# Side-chain swaps in a minibinder against RNA pyrophosphohydrolase

Target, RNA pyrophosphohydrolase from Gammaproteobacteria: MVDADGFRPNVGIILANPHGQVLWARRIGGQDAWQFPQGGINADETPEEALFRELHEEVGLLPESVRVLATTRGWLHYRLPKRLRRNNSSPGFKGQKQKWFLLELVGDEGAIAFDCGHKPEFDHWRWVSYWYPVRQVVDFKREVYRRALKELALHLPVSASA

Starting minibinder, 85 residues: PETVDELRERVERLVRALQEERRAGLAPVSIIDEDGETMDENYRRLIHVGKMILEILADPEPEYDAAEELAEEMEAAVRRVRALR

The binder sets its second and third helices, and the loop between them, against the target's C-terminal region. There the target offers aromatic Tyr130 and Trp131, positively charged Arg135, Arg146 and Lys150, and a tail carrying hydrophobic Leu154, Leu156 and Val158.

All structures and binding effects here are computed predictions, not measurements. Each variant is made from and compared with the baseline, the best design up to that point.

## Glu73→Gln

In the binder's third helix, Glu73 rests against the target's Leu154. Swapping it for glutamine gives a variant that ranks better and becomes the baseline. Gln73 keeps the contact, and a neutral amide is probably easier than a charge to place beside leucine.

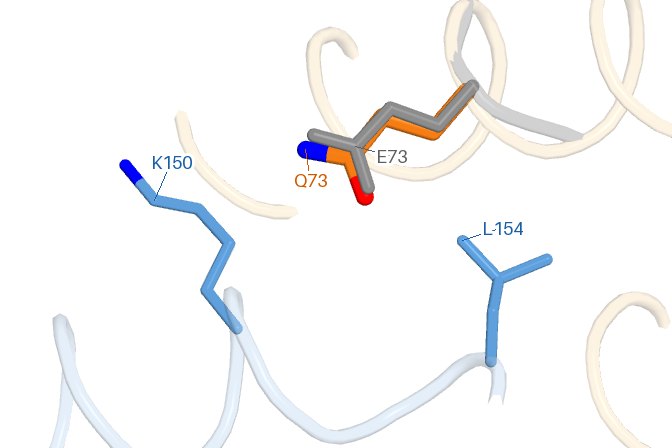
Glu73→Gln near Lys150 and Leu154, with the old side chain gray, the new one orange and target residues blue. These views use one predicted model apiece and draw its polar contacts as dashes; the description keeps to bonds found in a majority of the models.

## Glu69→Ser

Binder Glu69 lies against target Lys150 and forms a salt bridge with it. With serine, the ranking is about level, and the baseline stays. Ser69 only grazes the lysine, which suggests that the bridge contributes little on balance.

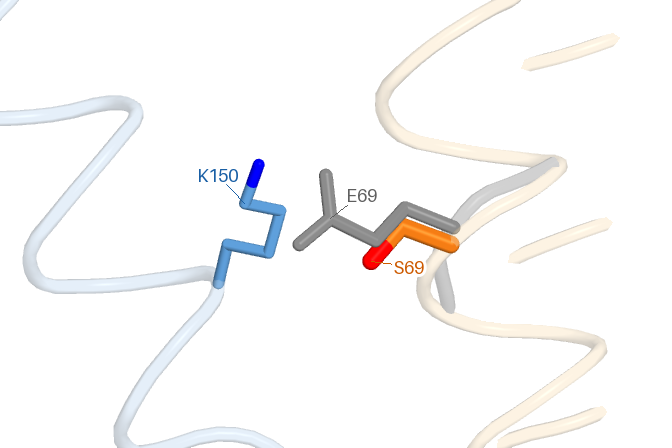
Glu69→Ser beside target Lys150.

## His48→Tyr

His48, in the binder's second helix, touches target Leu156 and Val158. Tyrosine performs about the same in silico and is not kept. It contacts target His19, Gly20 and Leu156 and hydrogen-bonds to the backbone of the first two. Those bonds may only repay the cost of displacing water.

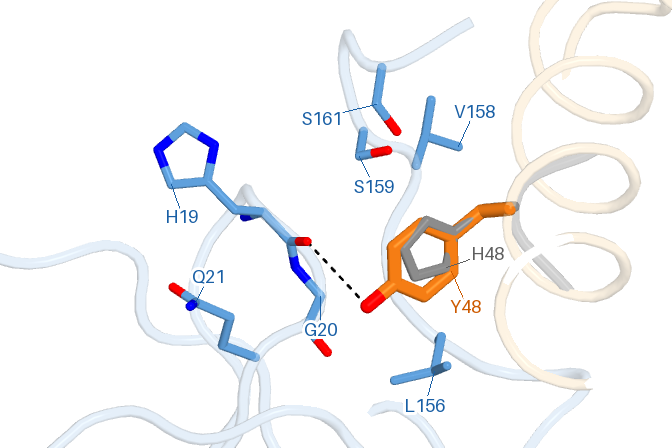
His48→Tyr among target residues including His19, Gly20, Leu156 and Val158.

## Gln73→Ile

Isoleucine replaces the binder glutamine that meets target Leu154. This variant underperforms in silico, so Gln73 remains. Ile73 still touches the leucine, and the contacts offer no clear explanation. A β-branched side chain may fit this helical position less well.

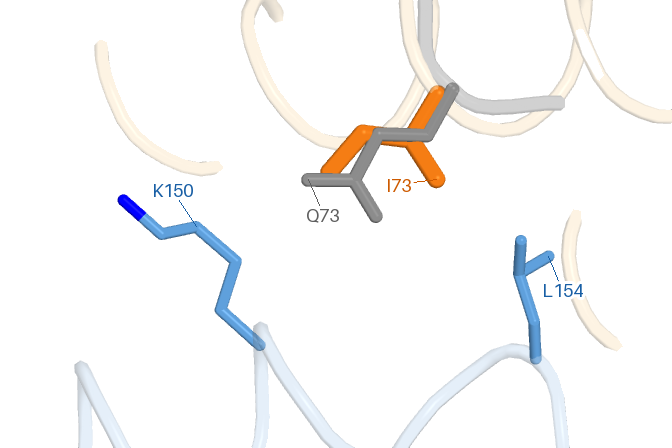
Gln73→Ile with target Lys150 and Leu154.

## Glu55→Lys + Met74→Gln

Both binder residues sit at the margin, Glu55 brushing target Ser129 and Met74 brushing Leu154. Together the swaps rank worse and are dropped. Lys55 finds no lasting partner, Gln74 stays marginal, and binder Gln73 loses its contact with Leu154. Repulsion from target Arg135 or the loss of methionine's hydrophobic bulk could be responsible.

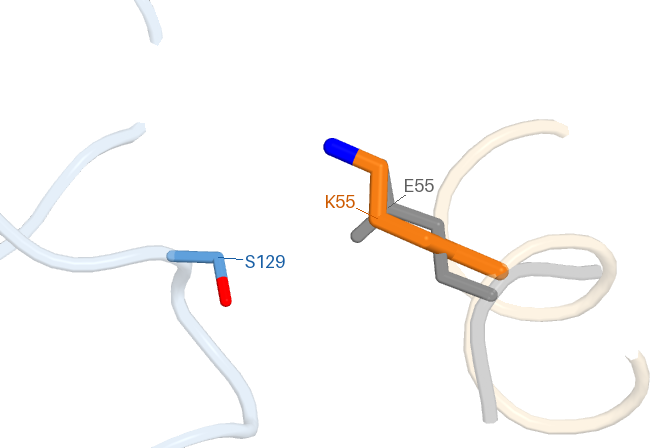
Glu55→Lys near target Ser129.

## His48→Leu + Glu55→Asp

Binder His48 leans on target Leu156 and Val158, while Glu55 hardly reaches Ser129. The double swap outperforms the baseline in silico, and both changes carry forward. Leu48 nestles against target His19, Gly20 and Leu156, and Asp55 forms a salt bridge with Arg135. Binder Glu41, Arg44 and Arg45 also gain contacts along the tail. Nonpolar packing and charge pairing may both help, but neither swap is tested alone.

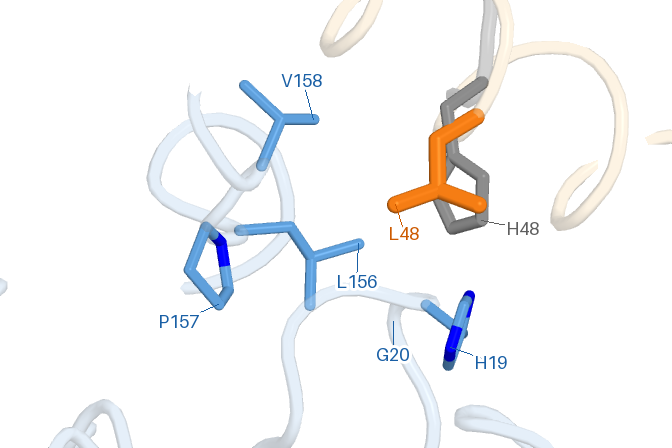
His48→Leu with target His19, Gly20 and Leu156 through Val158.

## Arg45→Asp

Binder Arg45 runs along target His155 and Leu156, hydrogen-bonding to the latter's backbone. Aspartate ranks far worse and is discarded. No reliable bound arrangement emerges. A short, acidic side chain presumably cannot replace arginine's reach or donate its hydrogen bond.

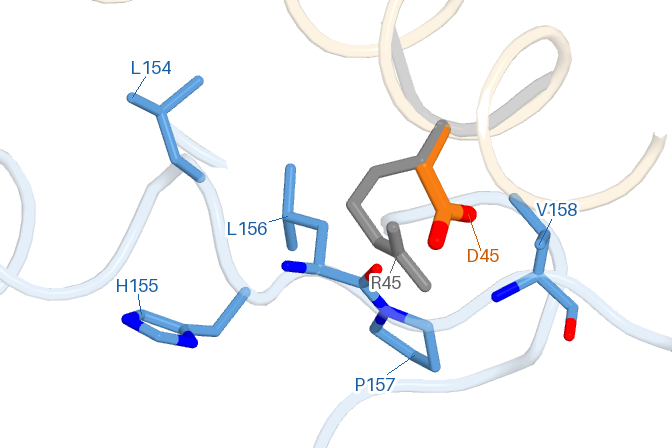
Arg45→Asp laid onto the baseline's pose, beside target Leu154 through Val158.

## Leu70→Trp

Leu70, on the binder's third helix, presses against target Lys150. The tryptophan variant underperforms badly in silico, leaving the baseline unchanged. Its position on the target is uncertain, so new contacts cannot be read. The large ring is plausibly too bulky for the space leucine fills.

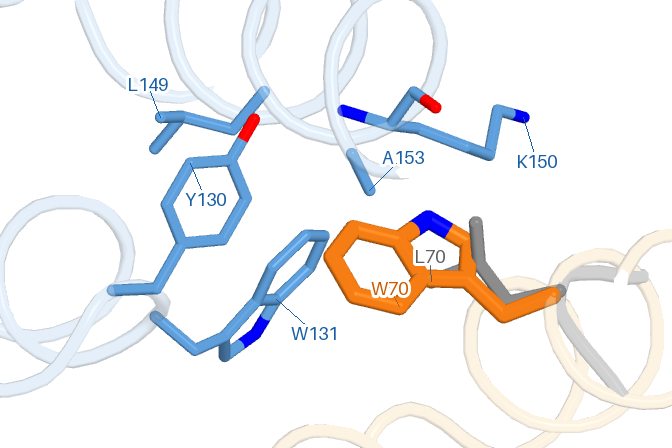
Leu70→Trp overlaid on the baseline's pose, near target Tyr130, Trp131, Lys150 and Ala153.

## Arg44→Met + Leu46→Pro

Binder Arg44 touches target Val158 and hydrogen-bonds to the Ser159 backbone, whereas Leu46 has no consistent target contact. The pair ranks far worse and is set aside. The complex cannot be modelled with confidence. Methionine cannot make arginine's hydrogen bond, and proline may disrupt the second helix, so either could be the cause.

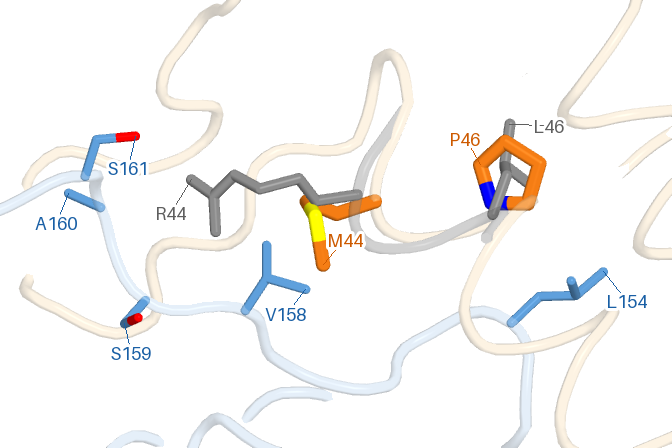
Arg44→Met + Leu46→Pro placed on the baseline's pose, with target Leu154 and Val158 through Ser161.

## Glu41→Met + Arg45→Ile

Binder Glu41 contacts target Val158, and Arg45 engages His155 and Leu156. With both made hydrophobic, the variant falls far below the baseline and is not kept. It has no dependable placement. Given the aspartate result, losing Arg45 is a likely cause, though Met41 may contribute.

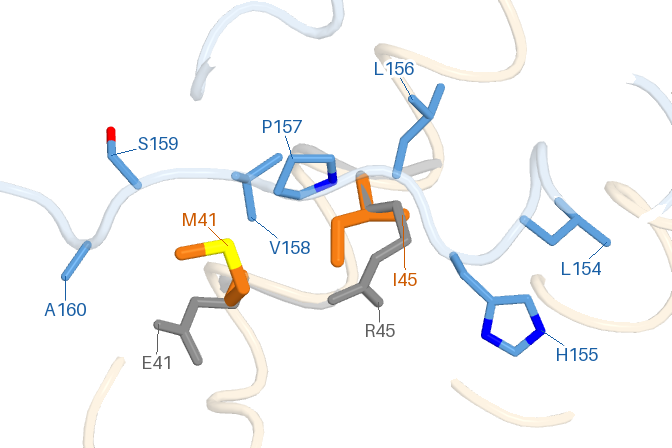
Glu41→Met + Arg45→Ile laid onto the baseline's pose, along target Leu154 through Ala160.

## Ala66→Ile

The small Ala66 of the binder's third helix sits against target Trp131. Isoleucine ranks far worse, so alanine stays. Ile66 touches both Trp131 and Arg146, while binder Leu48 loses target His19. The extra bulk probably shifts how the binder sits, outweighing any added contact.

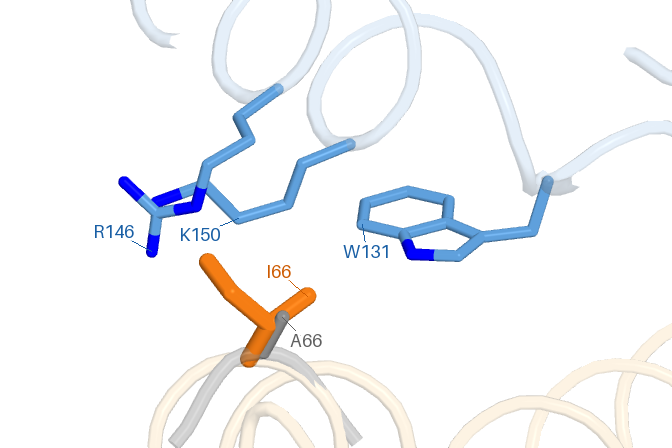
Ala66→Ile with target Trp131, Arg146 and Lys150.

## Arg45→Lys

This swap keeps the positive charge of binder Arg45, which contacts target His155 and bonds to the Leu156 backbone. The variant underperforms in silico and is dropped. Lys45 touches only Val158 and lacks the hydrogen bond, suggesting that arginine's broad guanidinium group matters beyond its charge.

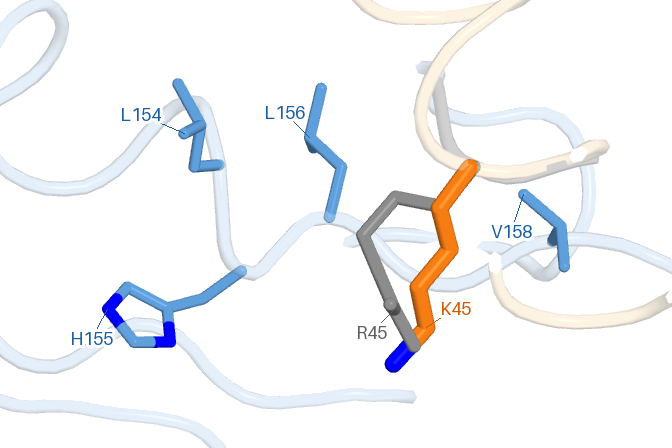
Arg45→Lys near target Leu154, His155, Leu156 and Val158.

## Glu41→Gln

Binder Glu41 lies against target Val158. Its amide counterpart ranks better, and this variant takes over as the baseline. Gln41 keeps Val158 and also reaches Ala160. As at position 73, a neutral side chain seems to suit a nonpolar patch better than an acid does.

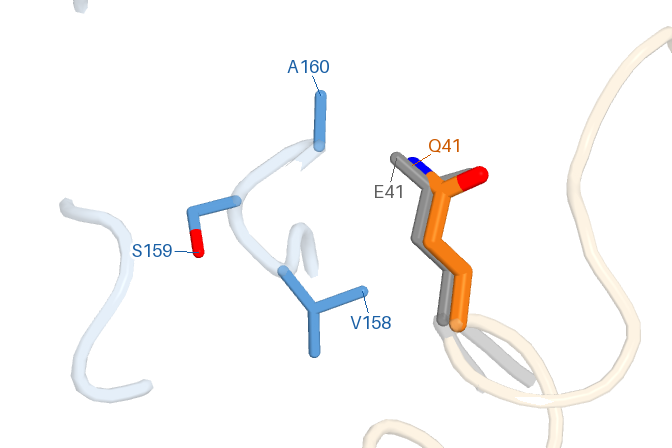
Glu41→Gln beside target Val158, Ser159 and Ala160.

## Val49→Leu

Val49, in the binder's second helix, meets target Leu154. Leucine ranks worse and is not carried forward. It adds a contact with target Ala153, but binder Asp55 loses its salt bridge to Arg135, and Glu63 its packing against Arg146. The longer side chain may nudge the binder away from those partners.

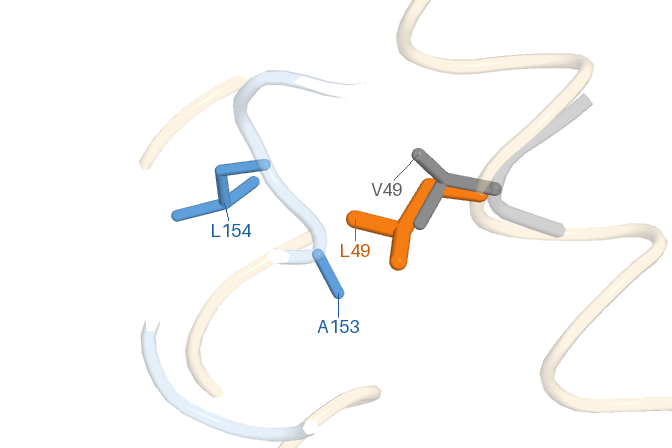
Val49→Leu with target Ala153 and Leu154.

## Glu63→Asp

From the binder's loop, Glu63 touches target Arg146 and forms a salt bridge with it. The shorter acid outperforms it in silico and joins the baseline. Asp63 makes the same contacts, so they do not explain the gain. It may give up less flexibility on pairing, or suit the loop better.

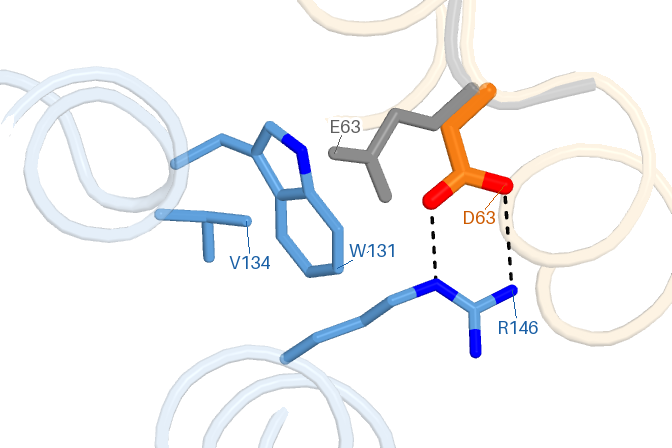
Glu63→Asp near target Trp131, Val134 and Arg146.

## Ala66→Lys

Lysine replaces the binder alanine that faces target Trp131. The ranking drops steeply, and Ala66 is retained. No trustworthy complex is predicted. Crowding would account for both this result and the isoleucine one, and nearby target Arg146 and Lys150 may also repel the new charge.

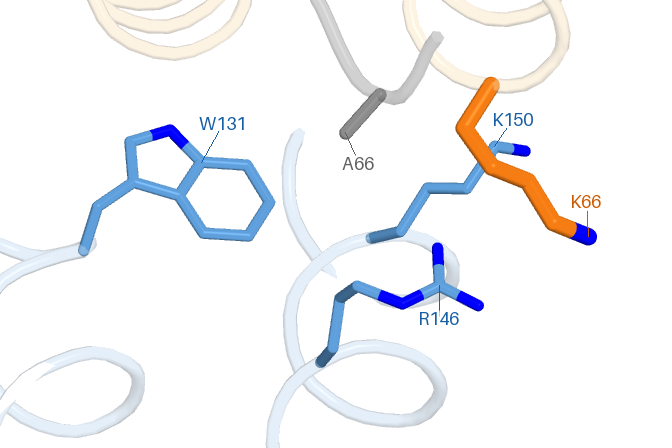
Ala66→Lys overlaid on the baseline's pose, with target Trp131, Arg146 and Lys150.

## Met74→Val

Binder Met74 only skims target Leu154. Valine leaves the ranking essentially unchanged, so the baseline keeps methionine. Val74 is just as peripheral, which probably explains the tolerance. A new hydrogen bond from binder Gln41 to the target's Ser159 backbone brings no evident benefit.

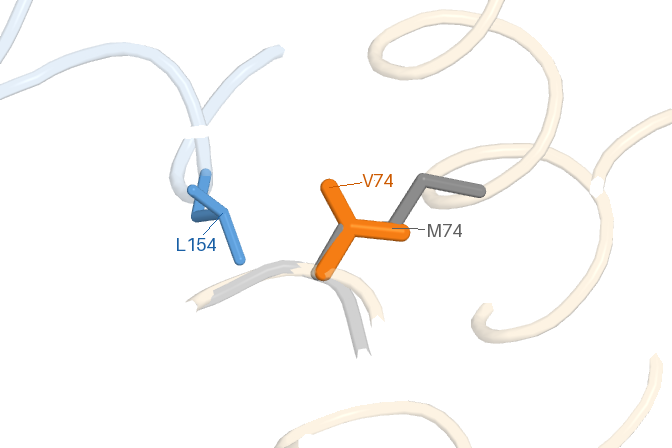
Met74→Val beside target Leu154.

## Gln41→Glu

Binder Gln41, which contacts target Val158 and Ala160, returns to glutamate. The reversal ranks worse, and glutamine stays. Glu41 scarcely reaches Val158, and binder Arg44 loses a hydrogen bond to target Ser159. This supports the inference that an acid fits poorly against this part of the tail.

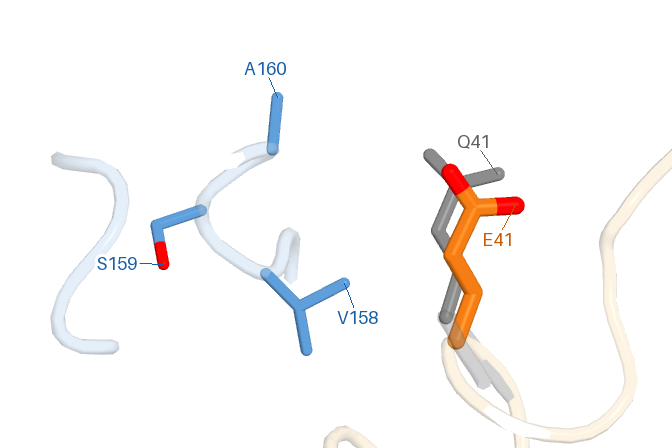
Gln41→Glu with target Val158, Ser159 and Ala160.

## The resulting design

The best design overall carries Glu41→Gln + His48→Leu + Glu55→Asp + Glu63→Asp + Glu73→Gln. It ranks far better than the start, and its interface is predicted with confidence.

Final sequence: PETVDELRERVERLVRALQEERRAGLAPVSIIDEDGETMDQNYRRLILVGKMILDILADPEPDYDAAEELAEQMEAAVRRVRALR

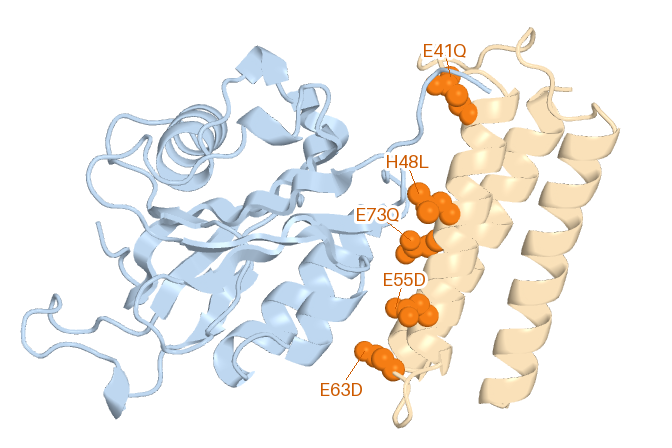
The final complex, with the target pale blue, the binder pale orange and side chains that differ from the start as orange spheres.

## What this target wants from a binder

Along the target's tail, the predictions favor arginine at binder position 45, where even lysine falls short, and neutral glutamine over glutamate at 41 and 73. Binder Arg44 hydrogen-bonds to the backbone of target Ser159 and Ser161, although its contribution is never isolated.

In the middle, they favor closely fitting nonpolar side chains: binder Leu48 against target His19, Gly20 and Leu156, Val49 against Leu154, Ala66 against Trp131, and Leu70 against Lys150. Binder Met52 and Ile56, never varied, cover target Tyr130 and Trp131.

Opposite the target's arginines, the favored design places acids, with Asp55 and Asp59 pairing with Arg135, and Asp63 with Arg146. Binder positions 69 and 74 appear more forgiving, accepting serine and valine respectively.

For predicted binding, the main things to avoid are extra bulk at binder positions 66 and 70, and to a lesser degree 49, along with any of the tested replacements for Arg45. Isoleucine at 73 is also disfavored. Proline in the second helix and lysine at 55 are suspect, though each appears only alongside another swap.